Designing a minibinder against a META domain protein

An arginine in a loop of the target offered a binder a charged tip, a long stem to pack against and a backbone available for hydrogen bonds. The target was a META domain-containing protein from Lewinellaceae, and the binder had 85 residues.

Target sequence: MTKYLFPLFACCLLMVACQNKPADNSQPADQQNAEPQEVPQGAVDPEPTGEPSEIDGKYTLESMEYNGQNMALYKDSEVSLVLDRGKASGKGSCNPYHSRFTVETGGQISFSELASGRMHCDGLMTQESRFFELLKNAQTYTQAAETRLVITASNGKIFLVKS

Starting binder: MKKYKLSNGLEIIEEKDEEENIILFKVIKGDKSIYFYAPLEDDSDFLSDISYEIILSNLESILSEEEAKIAIKFLNSKGIVEEKV

A model of the two together, with the target as the first chain:
């Protein structure tokens, strides 16, 4: 019963513990610079991991071939693809999206766990829907030039330009 | 066309677009609005590819955090988005 100060001292230590650490953290600056990473990532989750692929980078859509039809990028629209250590993300025209991607020896590529928003933007939904379908059906890629990536799907192609 | 007024006074308008085979839900806040869509017919792939966090972020672009939580629960009740476990 004479130990009520221990609970109060623990509460005070929580506040004082933040101040007690600065002196100890200043010694080995490089080892202590590994910050507690409560990085708010918002809607972009999960984080990229692993080794960069040869095609990691930021791309914008130039055109698609969809079920035998060539489609130029719609006027005043933007489609993007960011490839970063197994994570794909970007904007499909109207909605943001994210996905996993894997690459294999011989130019194989696949996308999985593609998820997007459900906003409707008049005049953009066909382009967005076809882009997502081609990503889901992706099979191979070719680096046609230093800044150009072509993803071939079972039912078409995605022609990309590195940003 | 159906009109819904939620408990916080938020207005949502539902209308069918038979040409695109979708149902539109217009979320209105003053003179701002955002349209969301769902398939007019059952489509199991539609639900599997939805990002709850992206939809919530879109709602928060015109709504307060509290209003957006009410709106996303409404959209869940219409089968547009699954609530996270």
């Amino acid at each position: 019963m004479t130990k009520y100060l221990f609970p109060l001292f623990a509460c005070c230590l929580l506040m004082v513990a933040c101040q007690n650490k600065p002196a100890d953290n200043s010694q080995p600056a490089d080892q202590q610079n590994a910050e507690p990473q409560e990085v708010p990532q918002g809607a972009v989750d999960p984080e990229p991991t692993g080794e960069p692929s040869e095609i990691d980078g930021k791309y914008t859509l130039e055109s698609m071939e969809y079920n035998g039809q060539n489609m130029a990028l719609y006027k005043d629209s933007e489609v993007s693809l960011v490839l970063d250590r197994g994570k794909a993300s970007g904007k499909g025209s109207c909605n943001p999206y994210h996905s996993r991607f894997t690459v294999e020896t011989g130019g194989q590529i696949s996308f999985s766990e593609l998820a997007s928003g459900r906003m409707h933007c008049d005049g953009l939904m066909t382009q967005e829907s076809r882009f997502f379908e081609l990503l889901k059906n992706a099979q191979t890629y070719t680096q046609a030039a230093e800044t150009r990536l072509v993803i071939t799907a079972s039912n078409g192609k995605i022609f990309l330009v590195k940003s | 066309m159906k009109k819904y007024k939620l408990s916080n006074g938020l207005e949502i308008i539902e209308e069918k677009d038979e040409e695109e085979n979708i149902i539109l839900f217009k979320v209105i806040k003053g003179d701002k609005s955002i349209y969301f869509y769902a398939p007019l017919e059952d489509d199991s792939d539609f639900l599997s590819d939805i990002s709850y966090e992206i939809i919530l972020s879109n709602l928060e672009s015109i709504l307060s955090e509290e209003e957006a939580k009410i709106a996303i629960k409404f959209l869940n009740s219409k089968g547009i988005v699954e609530e996270k476990v």

All structures here were computer models, and all effects on binding were predicted from them rather than measured.

That arginine, R118, lay in a target stretch running from S116 to H120. The binder met it with a strand (I34 to Y37), a loop (F46 to S51) and the start of a helix (E53 to N58). Substitutions always refer to the binder, and each design was made from, and compared with, the best design so far, initially the starting one.

L24I + F36Y was predicted to be very harmful. On neighbouring strands, L24 had packed against the target's H120, and F36 against R118 and M119. The variant could not be placed reliably, so neither the shifted branch nor the added hydroxyl could be singled out.

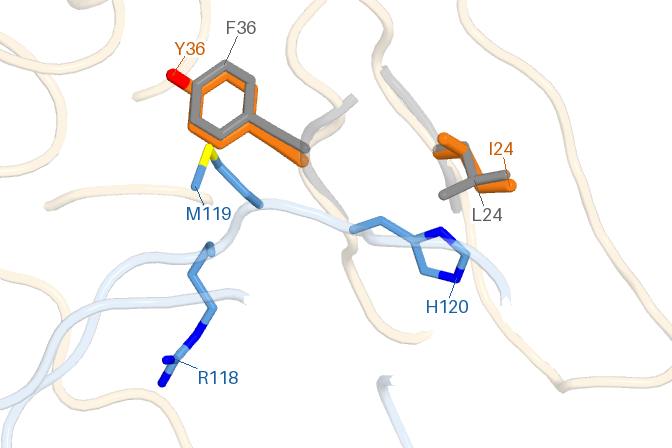
L24I + F36Y near target R118, M119 and H120, with old side chains gray, new ones orange and target residues blue. Here and below, any dashes link polar atoms that lie close in one sampled model; the text follows the consensus of the predictions, so the two can differ.

E20R + E53R gave a large predicted loss. Loop residue E20 had no lasting target contact, while helical E53 had rested on the target's A43. No dependable complex emerged, and the old contacts did little to explain why reversing these charges cost so much.

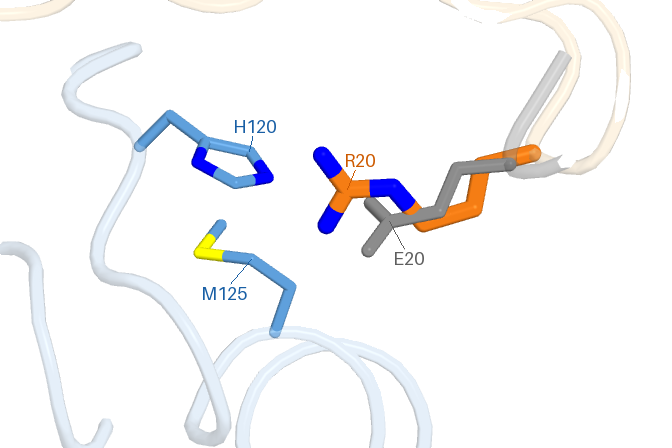
E20R beside target H120 and M125.

I55T + N58L was far less likely to bind, by the model. In the helix, I55 had packed on the target's R118 and N58 on M119. The binder now sat differently, with T55 only grazing M119 and L58 against C94, M119 and C121. Losing a hydrophobic contact, a polar amide or both may have undone the original fit.

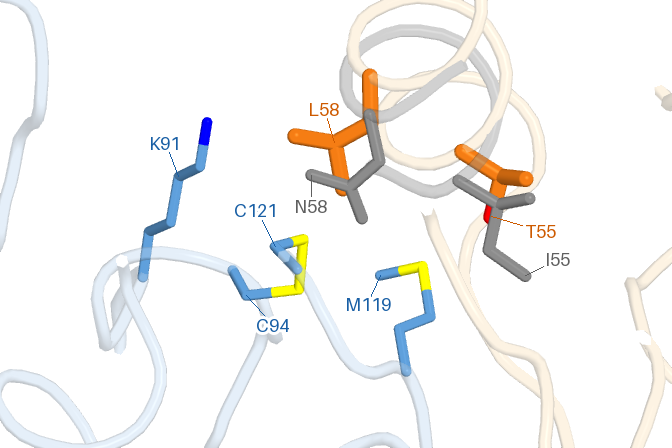
I55T + N58L with target C94, M119 and C121.

For I34F + F46Y, the predicted loss was large. Strand residue I34 had touched the target's M119, and loop residue F46 had packed on R118 and hydrogen-bonded to it through its backbone. Both replacements were bulkier, so crowding was possible, but there was no trustworthy pose to check.

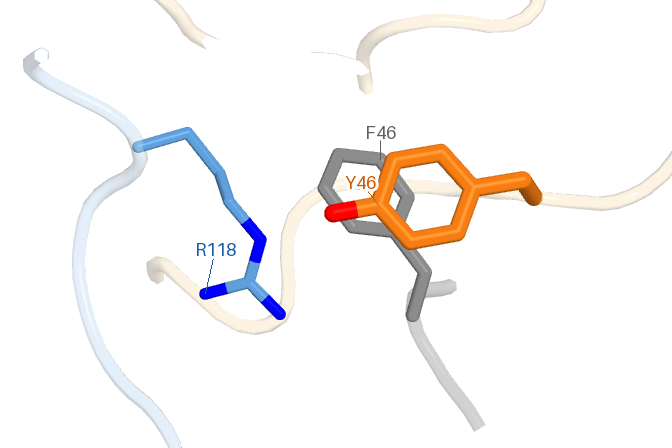
F46Y next to target R118.

L24E + Y35F was predicted to be strongly harmful, and its binding arrangement was unresolved. Y35 had paired with the target's H120 through backbone atoms, which phenylalanine also has. That cast suspicion on the charge replacing L24's hydrophobic contact with H120, although the pair could not be separated.

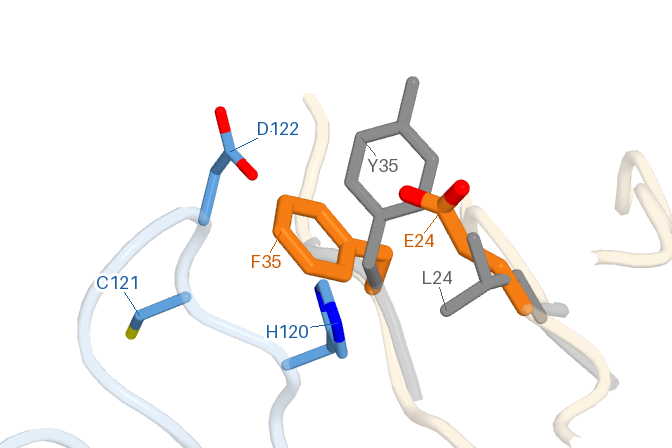
L24E + Y35F near target H120, C121 and D122.

F36L + Y37W was less likely to bind, by the model. L36 kept the target's M119 but let go of R118. W37 retained the tyrosine's backbone bond to R118 and packing on R118 and H120, but lost M119 and M125. As the binder shifted, its I34 left M119 and its I55 reached G117. The original rings seemed to cover this loop better.

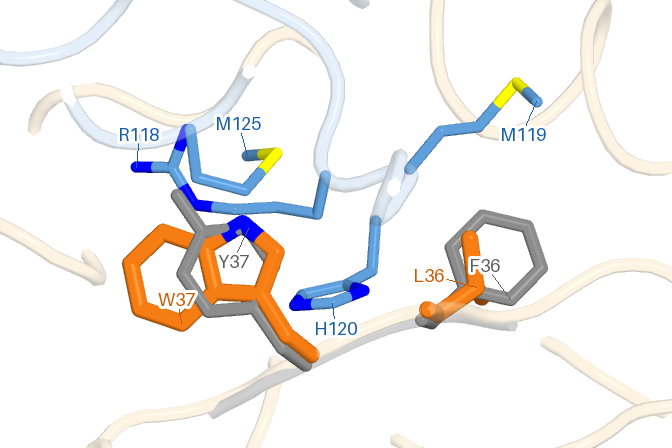
F36L + Y37W against target R118, M119, H120 and M125.

I54N + I55H brought a large predicted loss. I54 had lain on the target's P96, S116 and G117, and I55 on R118. No credible pose remained, plausibly because this helix face needed nonpolar side chains to cover the backbone and the arginine's stem.

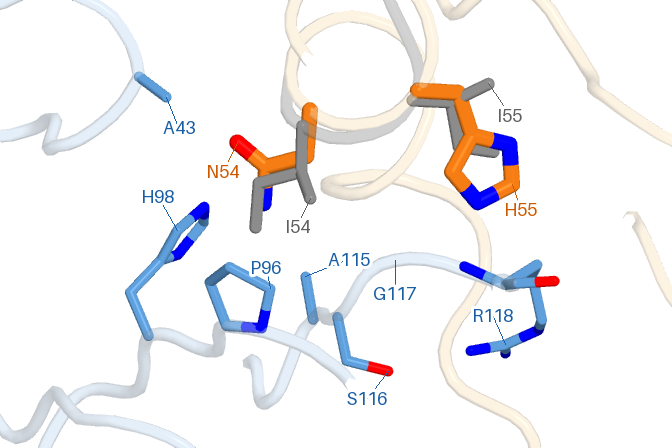
I54N + I55H near target P96, S116, G117 and R118.

With Y35H + F36M, binding became much less likely, by the model. The strand had paired with the target's H120 and laid F36 on R118 and M119; now its placement was uncertain. Flexible methionine may have been a poor stand-in for a flat ring, though the histidine could also have mattered.

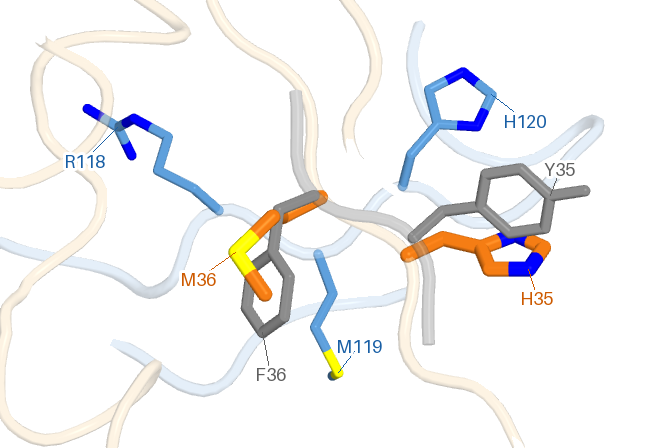
Y35H + F36M beside target R118, M119 and H120.

Y37F + E53Q was predicted to be very harmful. Y37 had spanned the target's R118, M119, H120 and M125, and E53 had touched A43. Removing just a hydroxyl and a charge left no convincing complex, which those contacts did not readily explain.

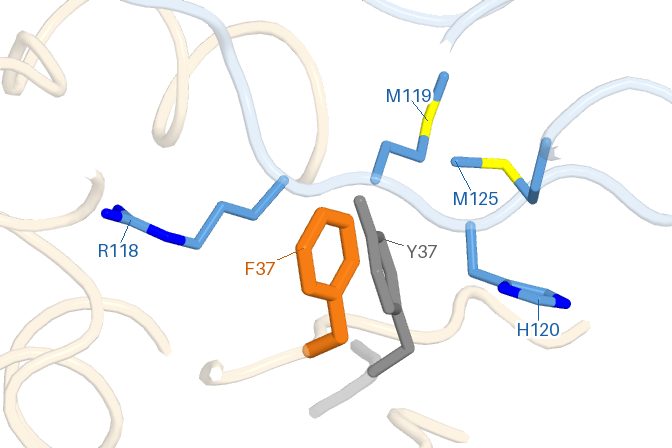
Y37F with target R118, M119, H120 and M125.

A large predicted loss followed F46K + D49E, with no settled pose. In the binder's loop, F46 had covered the target's R118, while D49 had a backbone bond to S116 and a salt bridge to K136. Lysine may have been repelled by the arginine, and the longer glutamate may have fitted differently.

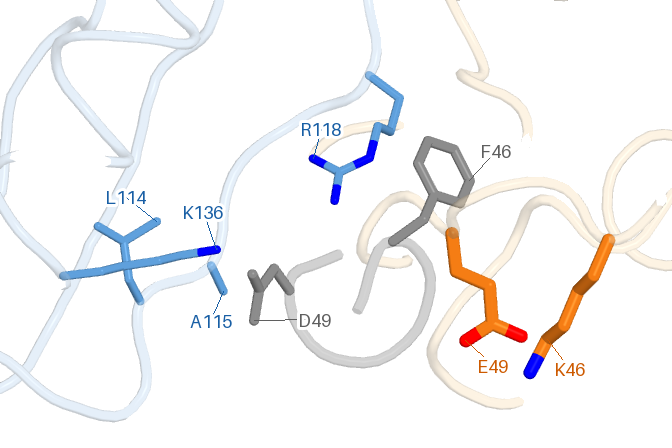
D49E + F46K near target A115, R118 and K136.

D49F alone was predicted to be harmful. The backbone bond to the target's S116 survived, but the salt bridge to K136 became a packing contact. A bulky ring apparently suited this spot less than a short, polar side chain.

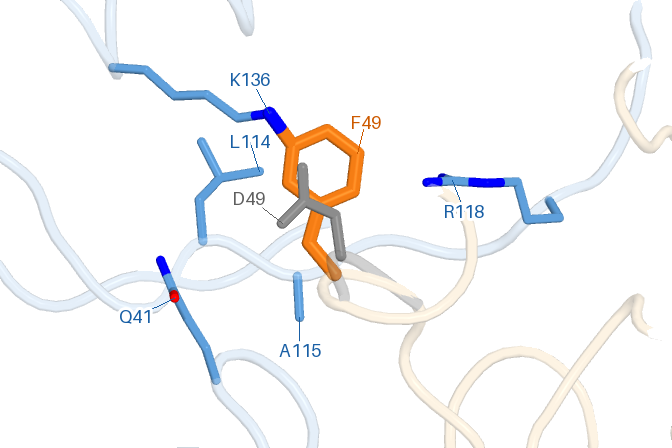
D49F beside target L114, A115 and K136.

F46Q was a predicted loss. Unlike phenylalanine, glutamine made no persistent contact with R118 or any other target residue. The binder shifted, its D49 lost the bridge to K136, and its S51 stopped packing on A115 and S116. The ring therefore seemed to anchor the surrounding loop.

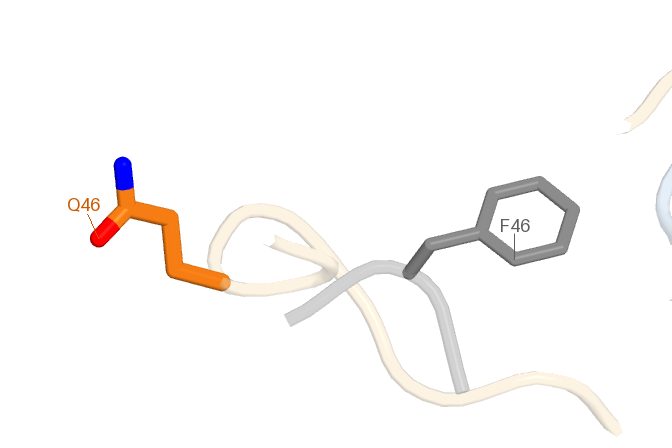
F46Q, with no target residue close enough to draw.

E20D + I50E was much less likely to bind, by the model. E20 had no steady partner, whereas loop residue I50 had packed on the target's R118. Although glutamate can pair with arginine, no reliable pose formed, perhaps because the charge was poorly accommodated there; the shortened residue 20 could not be ruled out.

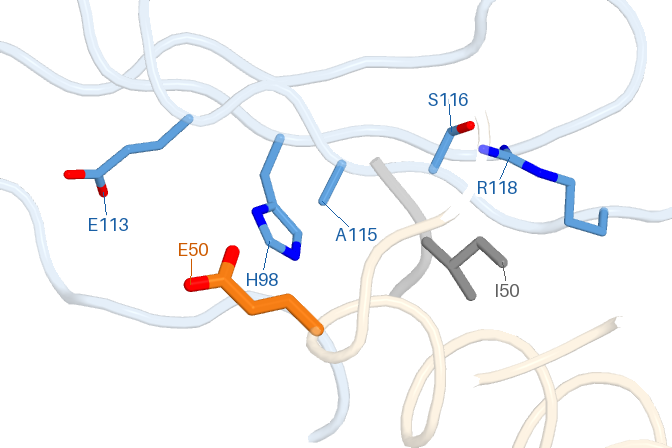
I50E near target H98, E113, S116 and R118.

F36I + D49P was predicted to be severely harmful and left the binding mode undefined. Isoleucine removed the ring that had covered the target's R118 and M119. Proline removed the charge facing K136 and the backbone NH, possibly disturbing the pairing with S116.

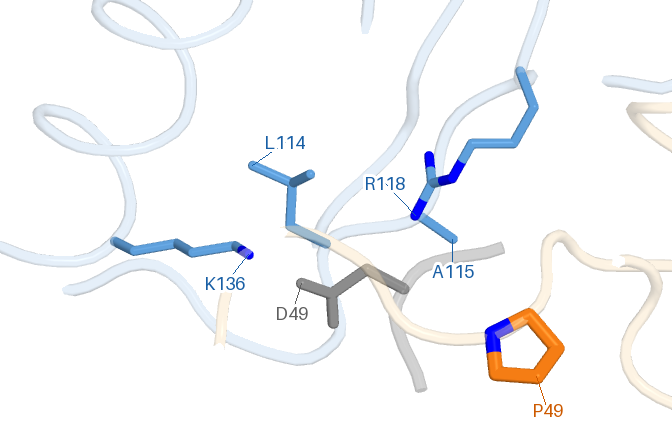
D49P near target L114, A115, R118 and K136.

K84P was a predicted gain and became the best design so far. Neither residue held a steady target contact from this loop near the binder's end, though the binder's S51 newly packed on the target's H98. Proline may have stiffened the tail, but the contacts gave no direct explanation.

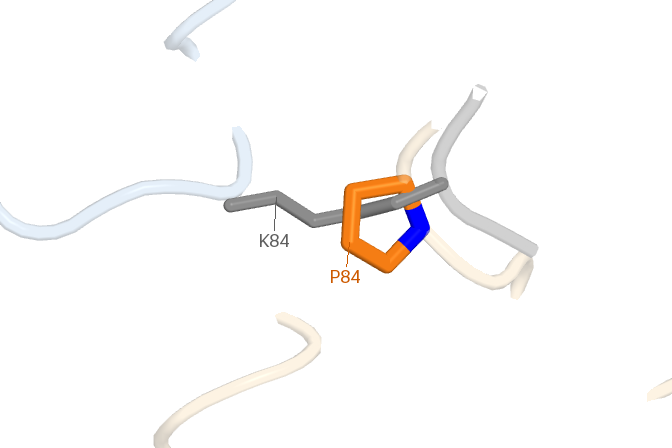
K84P, with no target residue near enough to show.

Added to K84P, I50A + N58Q was predicted to be helpful and was kept. A50 still packed on the target's R118 and gained a backbone bond with A43. Q58 kept the M119 contact and added hydrogen bonds to N95 and the R118 backbone. The binder's L47 now packed on S129 and bonded to K136 through its backbone, and S48 reached L114, while F46's backbone bond and D49's salt bridge disappeared. A smaller residue may have let the loop resettle while a longer amide reached new partners, but neither was tested alone.

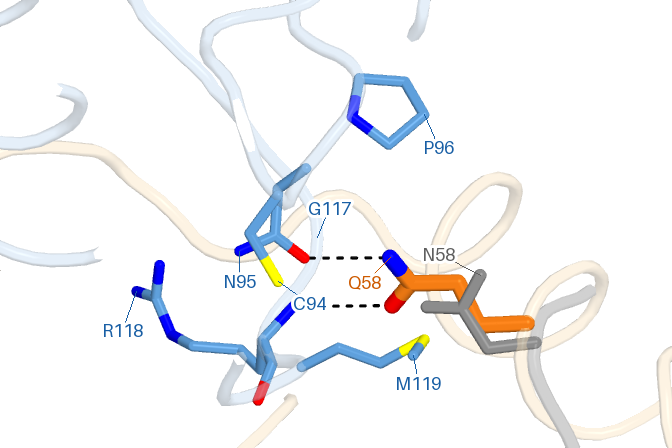
N58Q with target N95, R118 and M119.

The best design overall thus carried I50A + N58Q + K84P and was more likely to bind than the start, by the model.

Final binder: MKKYKLSNGLEIIEEKDEEENIILFKVIKGDKSIYFYAPLEDDSDFLSDASYEIILSQLESILSEEEAKIAIKFLNSKGIVEEPV

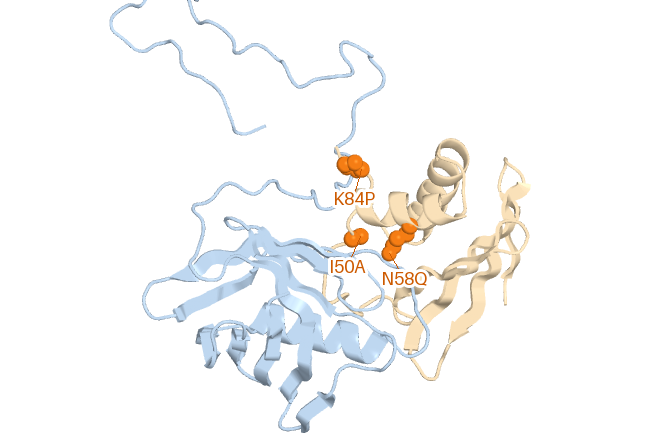
The final complex, with the target pale blue, the binder pale orange and the changed side chains as orange spheres.

The predictions favored a binder that wrapped the target's R118 and paired backbone to backbone with S116, R118 and H120. On the binder, that meant phenylalanine at 46, the best isolated case, and, on evidence from paired substitutions, the original rings at 35 to 37 and hydrophobic L24, I34, I54 and I55. Small alanine at 50 and hydrogen-bonding glutamine at 58 were favored together, as was proline at 84. Aspartate was preferred to phenylalanine at 49, although its salt bridge was dispensable. The models argued against putting charged or polar side chains in place of the nonpolar ones around R118 and H120, and against assuming that a similar-looking residue would be harmless.